# A nanobody against bacterial acyl carrier protein

The target was a bacterial acyl carrier protein.

Target sequence: MSVVRLDRGRITLAVKKVVIAESRLTISPDQVADDEPLNGALLSINSLGFVGMLIQLEDQLDVTLNDDLFVGRSFTTVADLVDVIQNHSEIGG

Starting nanobody, numbered sequentially along the chain: QVQLVESVGGLVQPGDSLRLSCAASGPNLDIRVMAWFRQVPGKEREFVSHIRGSRLIHYADSVEGRFTISRDSAKRTVYLQMNTLAPEDTAAYYCAALARGVYRLIPGGLEFSWGQGTLVTVSS

Backbone model:
């Protein structure tokens, strides 16, 4: 049976594109490490940018992200966000 | 084109509480984020609080512990409960929203829909 779900590579690419755009950078996604801090020397995602970014990810990945995935959690790096999204897509949206 | 209507603000004394509400209407009602901003005359509009869904909440440091944001079950109305008001909270308060399918992506993020603002004055 073919499992139709988002693979990590696709999720990672979408996240990197969105964080680059939100940080007003003109770099390629392959220039962003998976462990790159969401708010540090390269990327600058504040809390409002974060929730706006989730809307963009929902559209790009054609999923709905439940707020419970994010409540009470810290997201330090690109990979942290990718992990949460991957777990949601594996549960079926 | 989400239309936002804030409640009437008010004139209050230091230490008082006030609750603002903002109702959203329009043809596209998948509102994912609602927020409050404020602006003191002569200064830039500043962030106060946002809510995504009903539970993903953040506050500016200056209001955390005193202000509470919430949404109704239909997620069309956002509230801002403002406790322990001080003169520095005097500002025009603006409701803002982001809806899936009707937002505009501009450089630096998404373009919010904005209300017309409502004045809150905390008298000295």
């Amino acid at each position: 049976m073919s499992v139709v779900r988002l693979d990590r590579g696709r999720i990672t690419l979408a996240v990197k594109k969105v964080v680059i755009a939100e940080s007003r950078l003109t770099i390629s996604p392959d220039q962003v490490a998976d462990d790159e801090p969401l708010n540090g020397a390269l990327l600058s995602i504040n809390s409002l940018g974060f929730v706006g970014m989730l809307i963009q990810l929902e559209d790009q990945l054609d999923v709905t992200l439940n707020d419970d995935l994010f409540v009470g959690r810290s997201f330090t790096t690109v990979a942290d966000l990718v992990d949460v999204i991957q777990n949601h897509s594996e549960i079926g949206g | 084109q989400v239309q936002l209507v804030e409640s009437v603000g008010g004139l209050v004394q230091p230490g008082d509480s006030l609750r603002l509400s903002c109702a959203a209407s329009g043809p596209n009602l998948d509102i994912r984020v609602m927020a409050w901003f404020r602006q003191v005359p002569g200064k830039e509009r500043e962030f106060v609080s946002h809510i995504r869904g009903s539970r993903l909440i953040h506050y500016a440091d200056s209001v955390e512990g005193r202000f509470t944001i919430s949404r109704d079950s239909a997620k069309r109305t956002v509230y801002l409960q403002m406790n322990t008001l001080a003169p520095e909270d005097t500002a025009a308060y603006y409701c803002a929203a982001l809806a899936r399918g009707v937002y505009r992506l501009i450089p630096g993020g998404l373009e919010f829909s904005w209300g017309q603002g409502t004045l809150v004055t905390v008298s000295s």

All structures and changes in binding were computed by a prediction model, not measured in the laboratory.

## CDR3 and the residues facing target Glu58

The first design combined G109Y and F112L in CDR3 and scored about level with the starting nanobody, which remained the working design. Gly109 had only grazed target Glu22, whereas Tyr109 rested against target Arg24. Leu112, however, kept little of the contact that Phe112 had made with target Leu48. A gain and a loss may have cancelled.

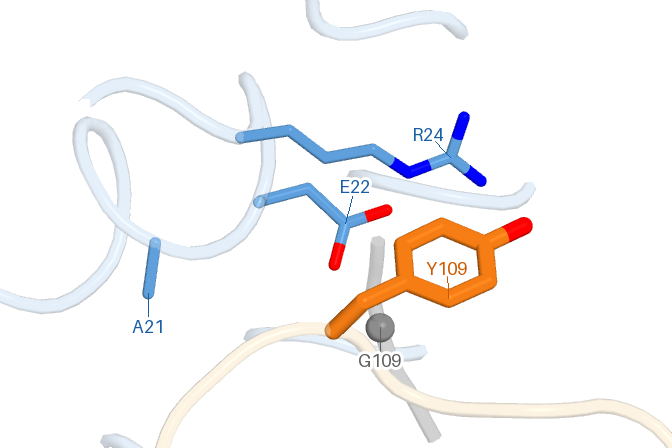
G109Y near target Ala21, Glu22 and Arg24, with the old residue in gray, the new in orange and the target's residues in blue. Here and below, any dashes link polar atoms that lie close in one sampled model; only those that persist from model to model count as bonds in the text.

R32K in CDR1 left the prediction essentially unchanged and was not kept. Like the arginine, Lys32 lay against target Ile55, but it lacked the salt bridge to target Glu58. That bridge seemed dispensable here, perhaps because binder Arg52 also paired with Glu58.

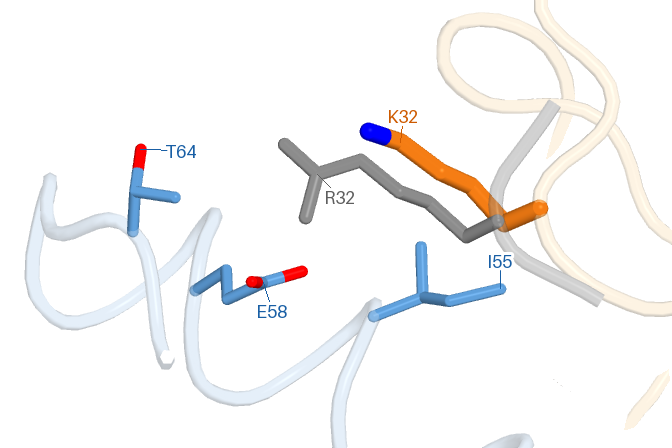
R32K beside target Ile55, Glu58 and Thr64.

R52Y in CDR2 came out ahead and became the working design. Tyr52 preserved the arginine's contacts with target Val51 and Leu54 and its hydrogen bond to the Leu65 backbone. It exchanged the salt bridge to target Glu58 for a hydrogen bond and added packing against Asp67, while binder Arg32 and Arg55 gained hydrogen bonds to the same target loop. A ring with a polar tip plausibly suited this boundary between nonpolar and acidic surface.

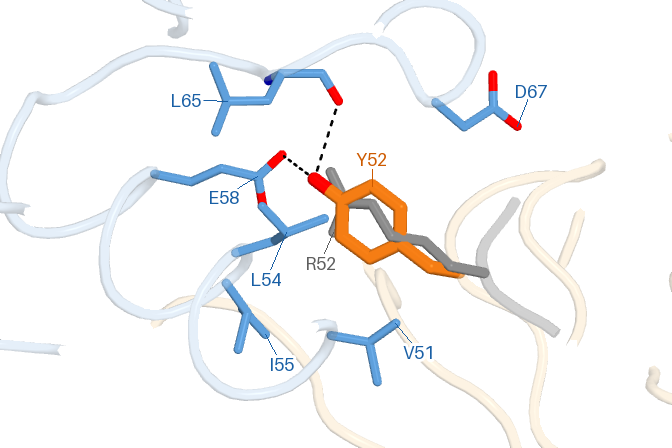
R52Y among target Val51, Leu54, Glu58, Leu65 and Asp67.

With R100Y in CDR3, the modelled interface deteriorated sharply. Arg100 had formed a salt bridge with target Asp59 and hydrogen bonds to Thr64 and the backbones of Glu58 and Val63. Tyr100 engaged only target Glu58, and binder Tyr103 also lost its hold on Asp59. A neutral hydroxyl probably could not replace a charged guanidinium group, which donates hydrogen bonds in several directions.

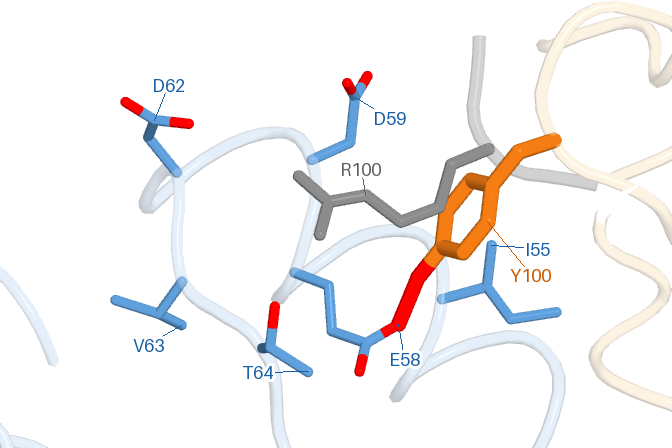
R100Y with target Glu58, Asp59, Asp62, Val63 and Thr64.

## Polar and nonpolar contacts of CDR2 and CDR3

The pairing of L56V in CDR2 with Y103F in CDR3 scored below the working design. Leu56 had covered target Phe70 and Val71, but the shorter valine met Asp67 instead. Phe103 retained the tyrosine's packing yet, lacking a hydroxyl, could not hydrogen-bond to target Asp59. Either loss could have been responsible.

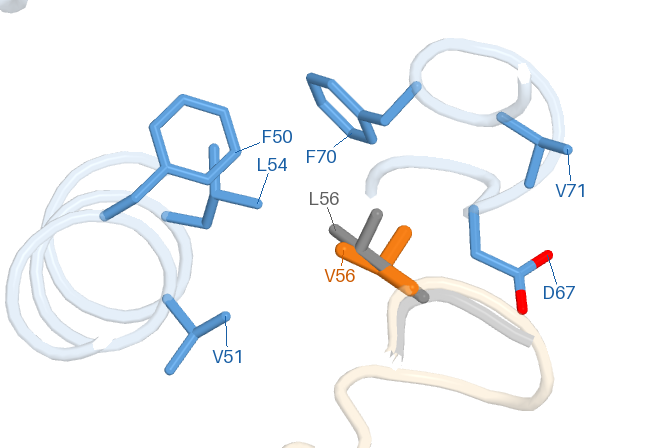
L56V near target Asp67, Phe70 and Val71.

A design carrying R55M in CDR2 and R100W in CDR3 fell far behind. The model could not place it reliably on the target, so its contacts were unknown. Arg55 had formed salt bridges with target Asp67 and Asp68, and Arg100 with Asp59, which suggested that removing positive charge opposite this acidic surface was costly.

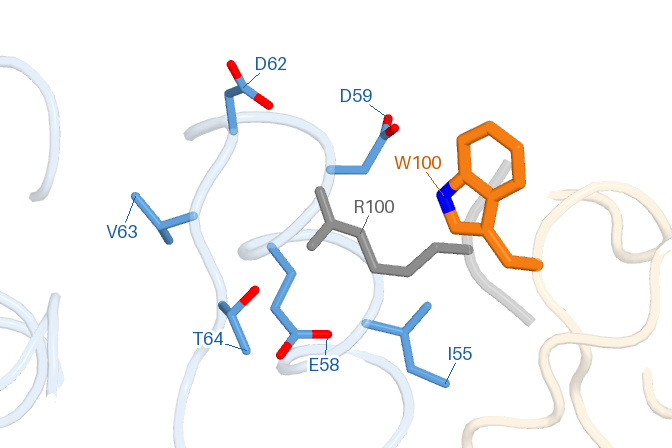
R100W with target Glu58, Asp59, Asp62 and Thr64.

F112I, near the end of CDR3, came out behind in the prediction. The phenylalanine had leaned on target Leu48, whereas isoleucine found no lasting contact, probably for lack of reach. Binder His50 also lost its hydrogen bond to the backbone of neighboring target Ser47.

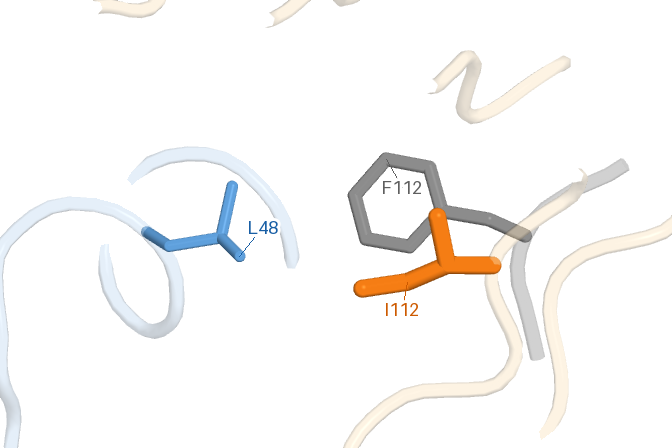
F112I beside target Leu48.

G101E in CDR3 scored below the working design. Gly101 had sat just within reach of target Asp59. The glutamate made no stable contact, and adjacent binder Arg100 lost its salt bridge to Asp59. Charge repulsion or the loss of glycine's backbone freedom may have disturbed the loop.

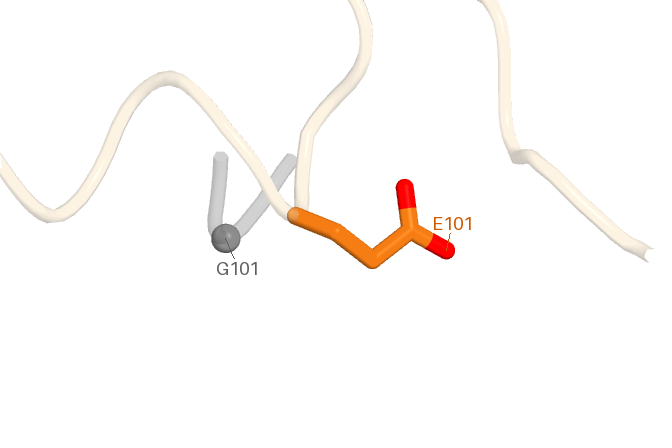
G101E, with no target residue close enough to be drawn.

## Around target Glu58 and Leu65

The reversion Y52R, combined with G108N in CDR3, came out far behind. Arg52 formed salt bridges with target Glu58 and Asp67, but the hydrogen bonds that binder Arg32 and Arg55 had gained alongside the tyrosine disappeared. Asn108 also lacked the glycine's backbone hydrogen bond to target Arg24. Both substitutions may have contributed, and the added salt bridges did not compensate.

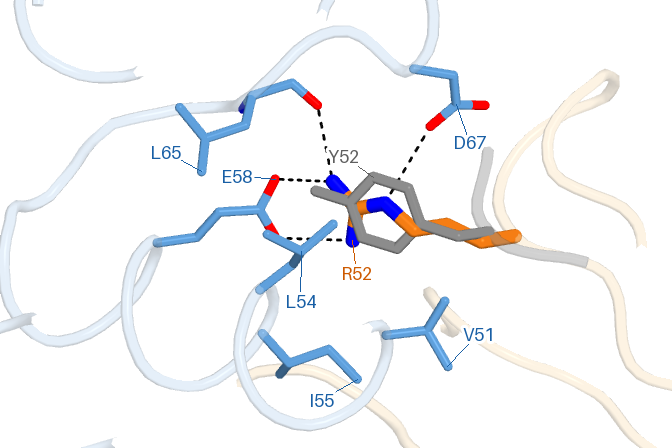
Y52R among target Val51, Leu54, Glu58, Leu65 and Asp67.

R32K, now made with Tyr52 in place, improved the modelled interface and was carried forward. Lys32 gave up the arginine's hydrogen bond to the target Leu65 backbone but kept the Ile55 contact and, this time, the Glu58 salt bridge. Binder Arg100 gained its own bridge to Glu58, and binder His50 a hydrogen bond to target Ser47. The same substitution had been neutral alongside Arg52, so its value apparently depended on which other side chains shared that glutamate.

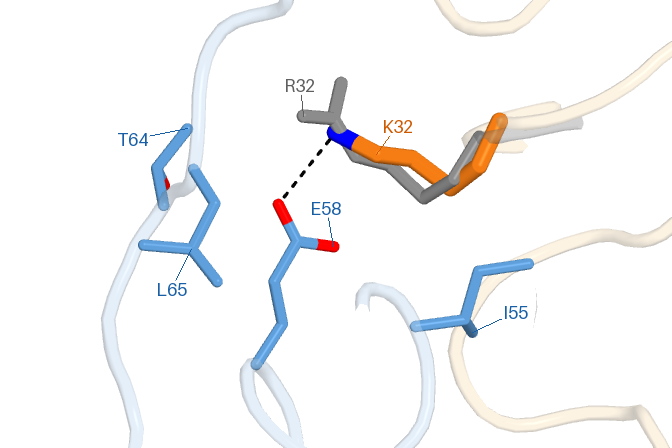
R32K beside target Ile55, Glu58, Thr64 and Leu65.

## CDR3 and the patch at target Phe70 and Val71

Together, V102R and L110P in CDR3 scored below the new working design. Neither valine nor arginine at position 102 engaged the target consistently. Leu110 had lain across target Gly52 and Gln56, a contact that proline did not replace, and binder Tyr103 switched its hydrogen bond from target Asp59 to Glu22. The effects of the two substitutions could not be separated.

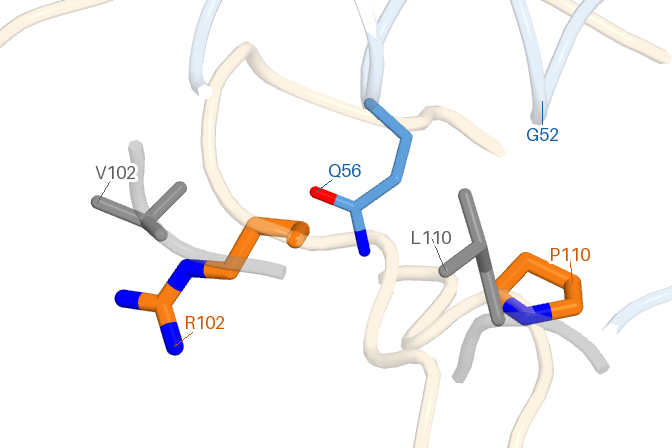
L110P and V102R with target Gly52 and Gln56.

When L56R in CDR2 was combined with L110I, the modelled interface deteriorated greatly. No dependable arrangement of the complex emerged. Leu56 had faced target Phe70 and Val71, a nonpolar patch likely to accommodate a charge poorly, although isoleucine's different branching might also have upset the fit at target Gly52 and Gln56.

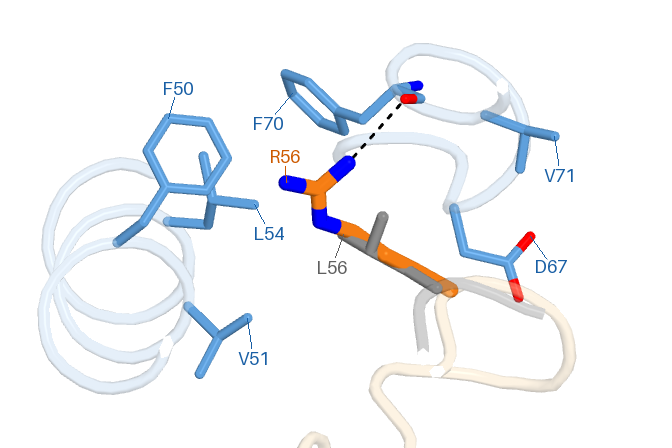
L56R near target Leu54, Phe70 and Val71.

Y52R with L110Q scored far below the working design. Arg52 again paired with target Glu58 and Asp67, but it lacked the tyrosine's bond to the Leu65 backbone, and binder Lys32 lost its salt bridge to Glu58. Gln110 traded the leucine's packing for a hydrogen bond to target Glu22. Competition between the positive side chains may have been part of the cost.

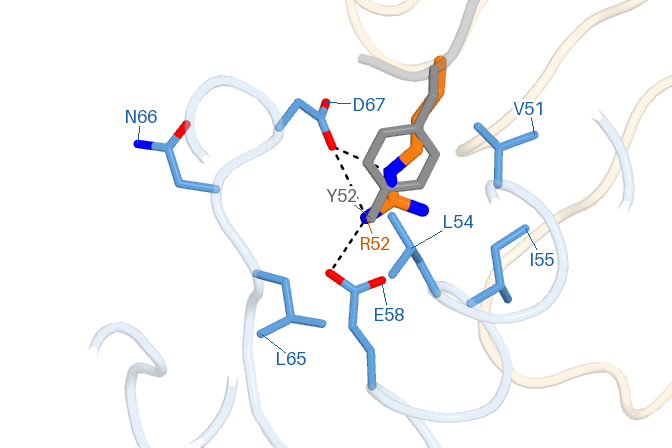
Y52R among target Leu54, Glu58, Leu65, Asn66 and Asp67.

The CDR3 substitutions G101A and G109Q came out behind in the prediction. Ala101 lost the glycine's faint contact with target Asp59, and Gln109 merely brushed target Gln56. Binder Arg100 and Tyr103 both lost their bonds to Asp59. The resemblance to G101E suggested that even a small, uncharged side chain at 101 was disruptive, though G109Q could have contributed.

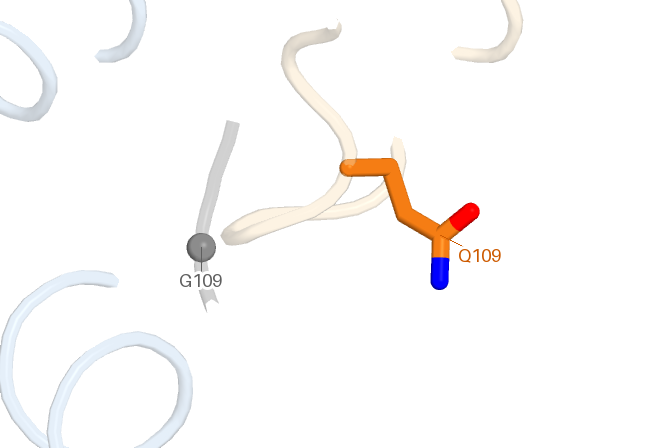
G109Q, with the old binder laid onto the new pose and no target residue close enough to be drawn.

L56H, made alone in CDR2, fell far behind the working design. Histidine still touched target Phe70 but no longer Val71, and binder Tyr52 lost its contacts with target Leu65 and Asp67. A flat, polar ring probably fitted this patch less well than leucine, with effects that spread along CDR2.

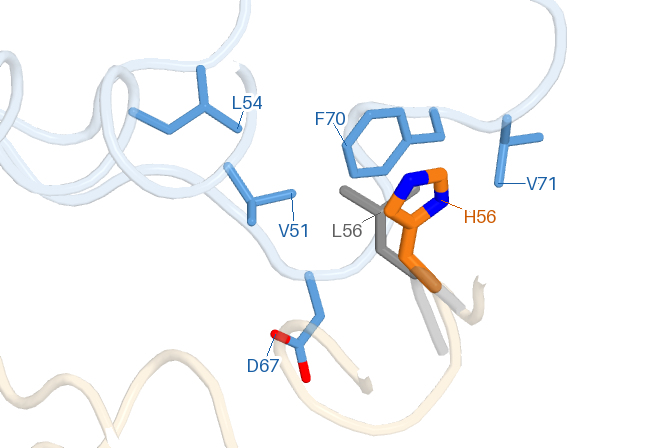
L56H near target Asp67, Phe70 and Val71.

## The target loops at Asp67 and Arg24

S54E in CDR2 scored on a par with the working design and was not retained. Serine and glutamate both bonded to target Asp67 through their own backbone, which may explain why the side chain mattered little, even with a negative charge.

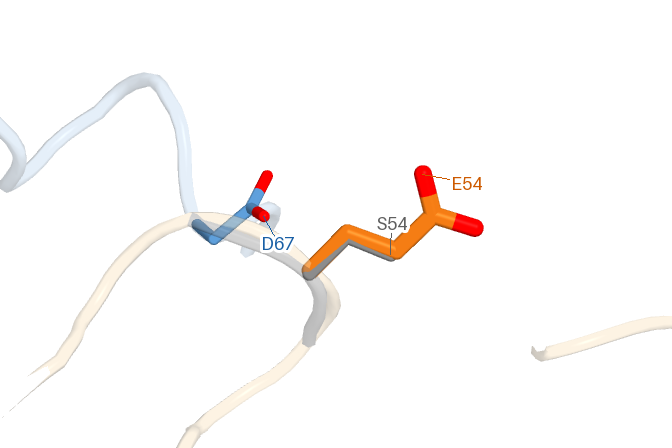
S54E beside target Asp67.

I106T with L110P in CDR3 scored above the working design and replaced it. Ile106 had made no lasting contact, whereas the Thr106 backbone hydrogen-bonded to target Arg24. Pro110 left the leucine's site at target Gly52 and Gln56 and settled against Leu48. Binder Leu105 gained contact with target Ala21, and binder Tyr103 again turned from target Asp59 to Glu22. Since L110P had come out behind when paired with V102R, the gain could have reflected Thr106 or a loop shape produced by both substitutions.

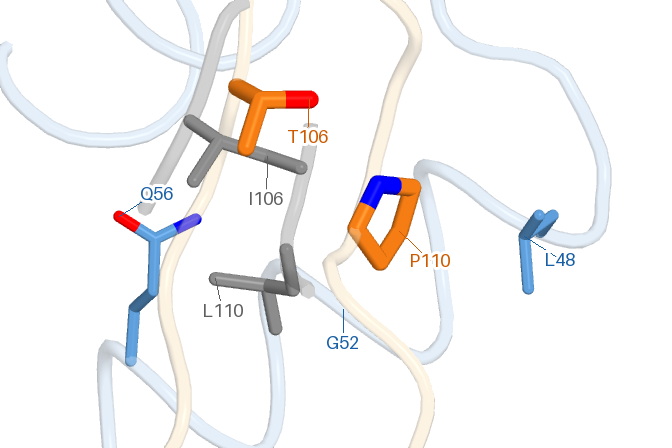
L110P and I106T with target Leu48, Gly52 and Gln56.

With R55Y in CDR2 and A99G in CDR3, the modelled interface deteriorated steeply. Tyr55 kept the backbone hydrogen bond to target Asp67 and lay against that residue instead of Asp68. Gly99, like the alanine, only skimmed target Ile55. These small shifts did not explain so large a decline; lost positive charge or a looser CDR3 might have.

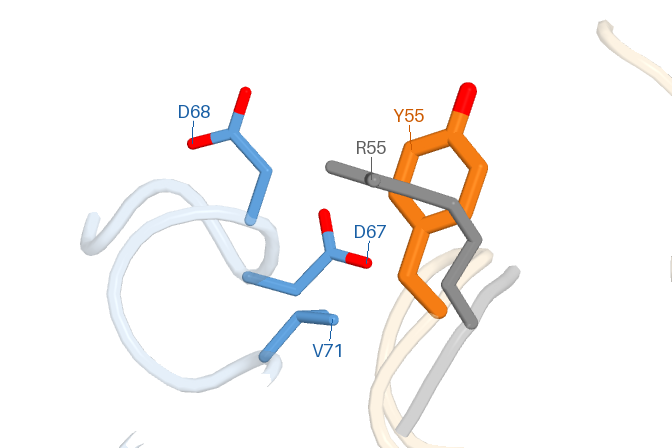
R55Y near target Asp67, Asp68 and Val71.

## The interface as a whole

The best design carried R32K, R52Y, I106T and L110P. It scored far above the starting nanobody, and its interface was predicted with confidence.

Final sequence: QVQLVESVGGLVQPGDSLRLSCAASGPNLDIKVMAWFRQVPGKEREFVSHIYGSRLIHYADSVEGRFTISRDSAKRTVYLQMNTLAPEDTAAYYCAALARGVYRLTPGGPEFSWGQGTLVTVSS

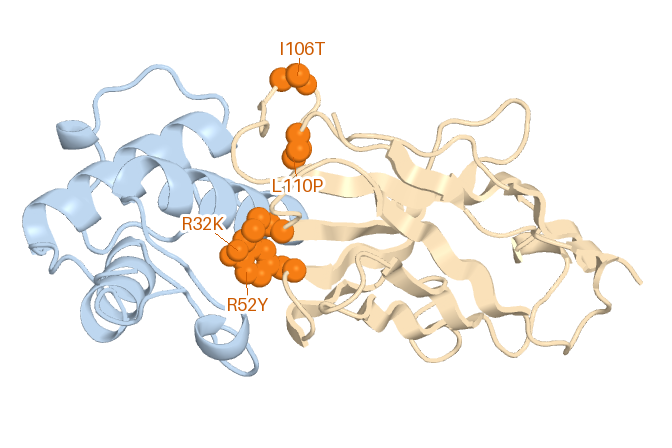
The final complex, with the target in pale blue, the binder in pale orange and the side chains that differ from the start as orange spheres.

The predictions favored a binder that met the target's acidic surface with selectively placed positive charge. Binder Arg100 bridged to target Glu58, Asp59 and Asp62, with binder Lys32 also serving Glu58. At binder position 52, tyrosine was preferred to arginine, combining packing on target Val51 and Leu54 with hydrogen bonds to Glu58 and Leu65.

The nonpolar patches favored leucine at binder position 56, against target Phe70 and Val71, and phenylalanine at 112, against target Leu48. CDR3 fared best with glycine at 101 and with Thr106 and Pro110 together.

The predictions argued against aromatic replacements for Arg100, polar residues at binder position 56, isoleucine at 112 and added side chains at 101. Shortening Leu56 or replacing Arg55 also appeared unfavorable, although both were tested only alongside other substitutions.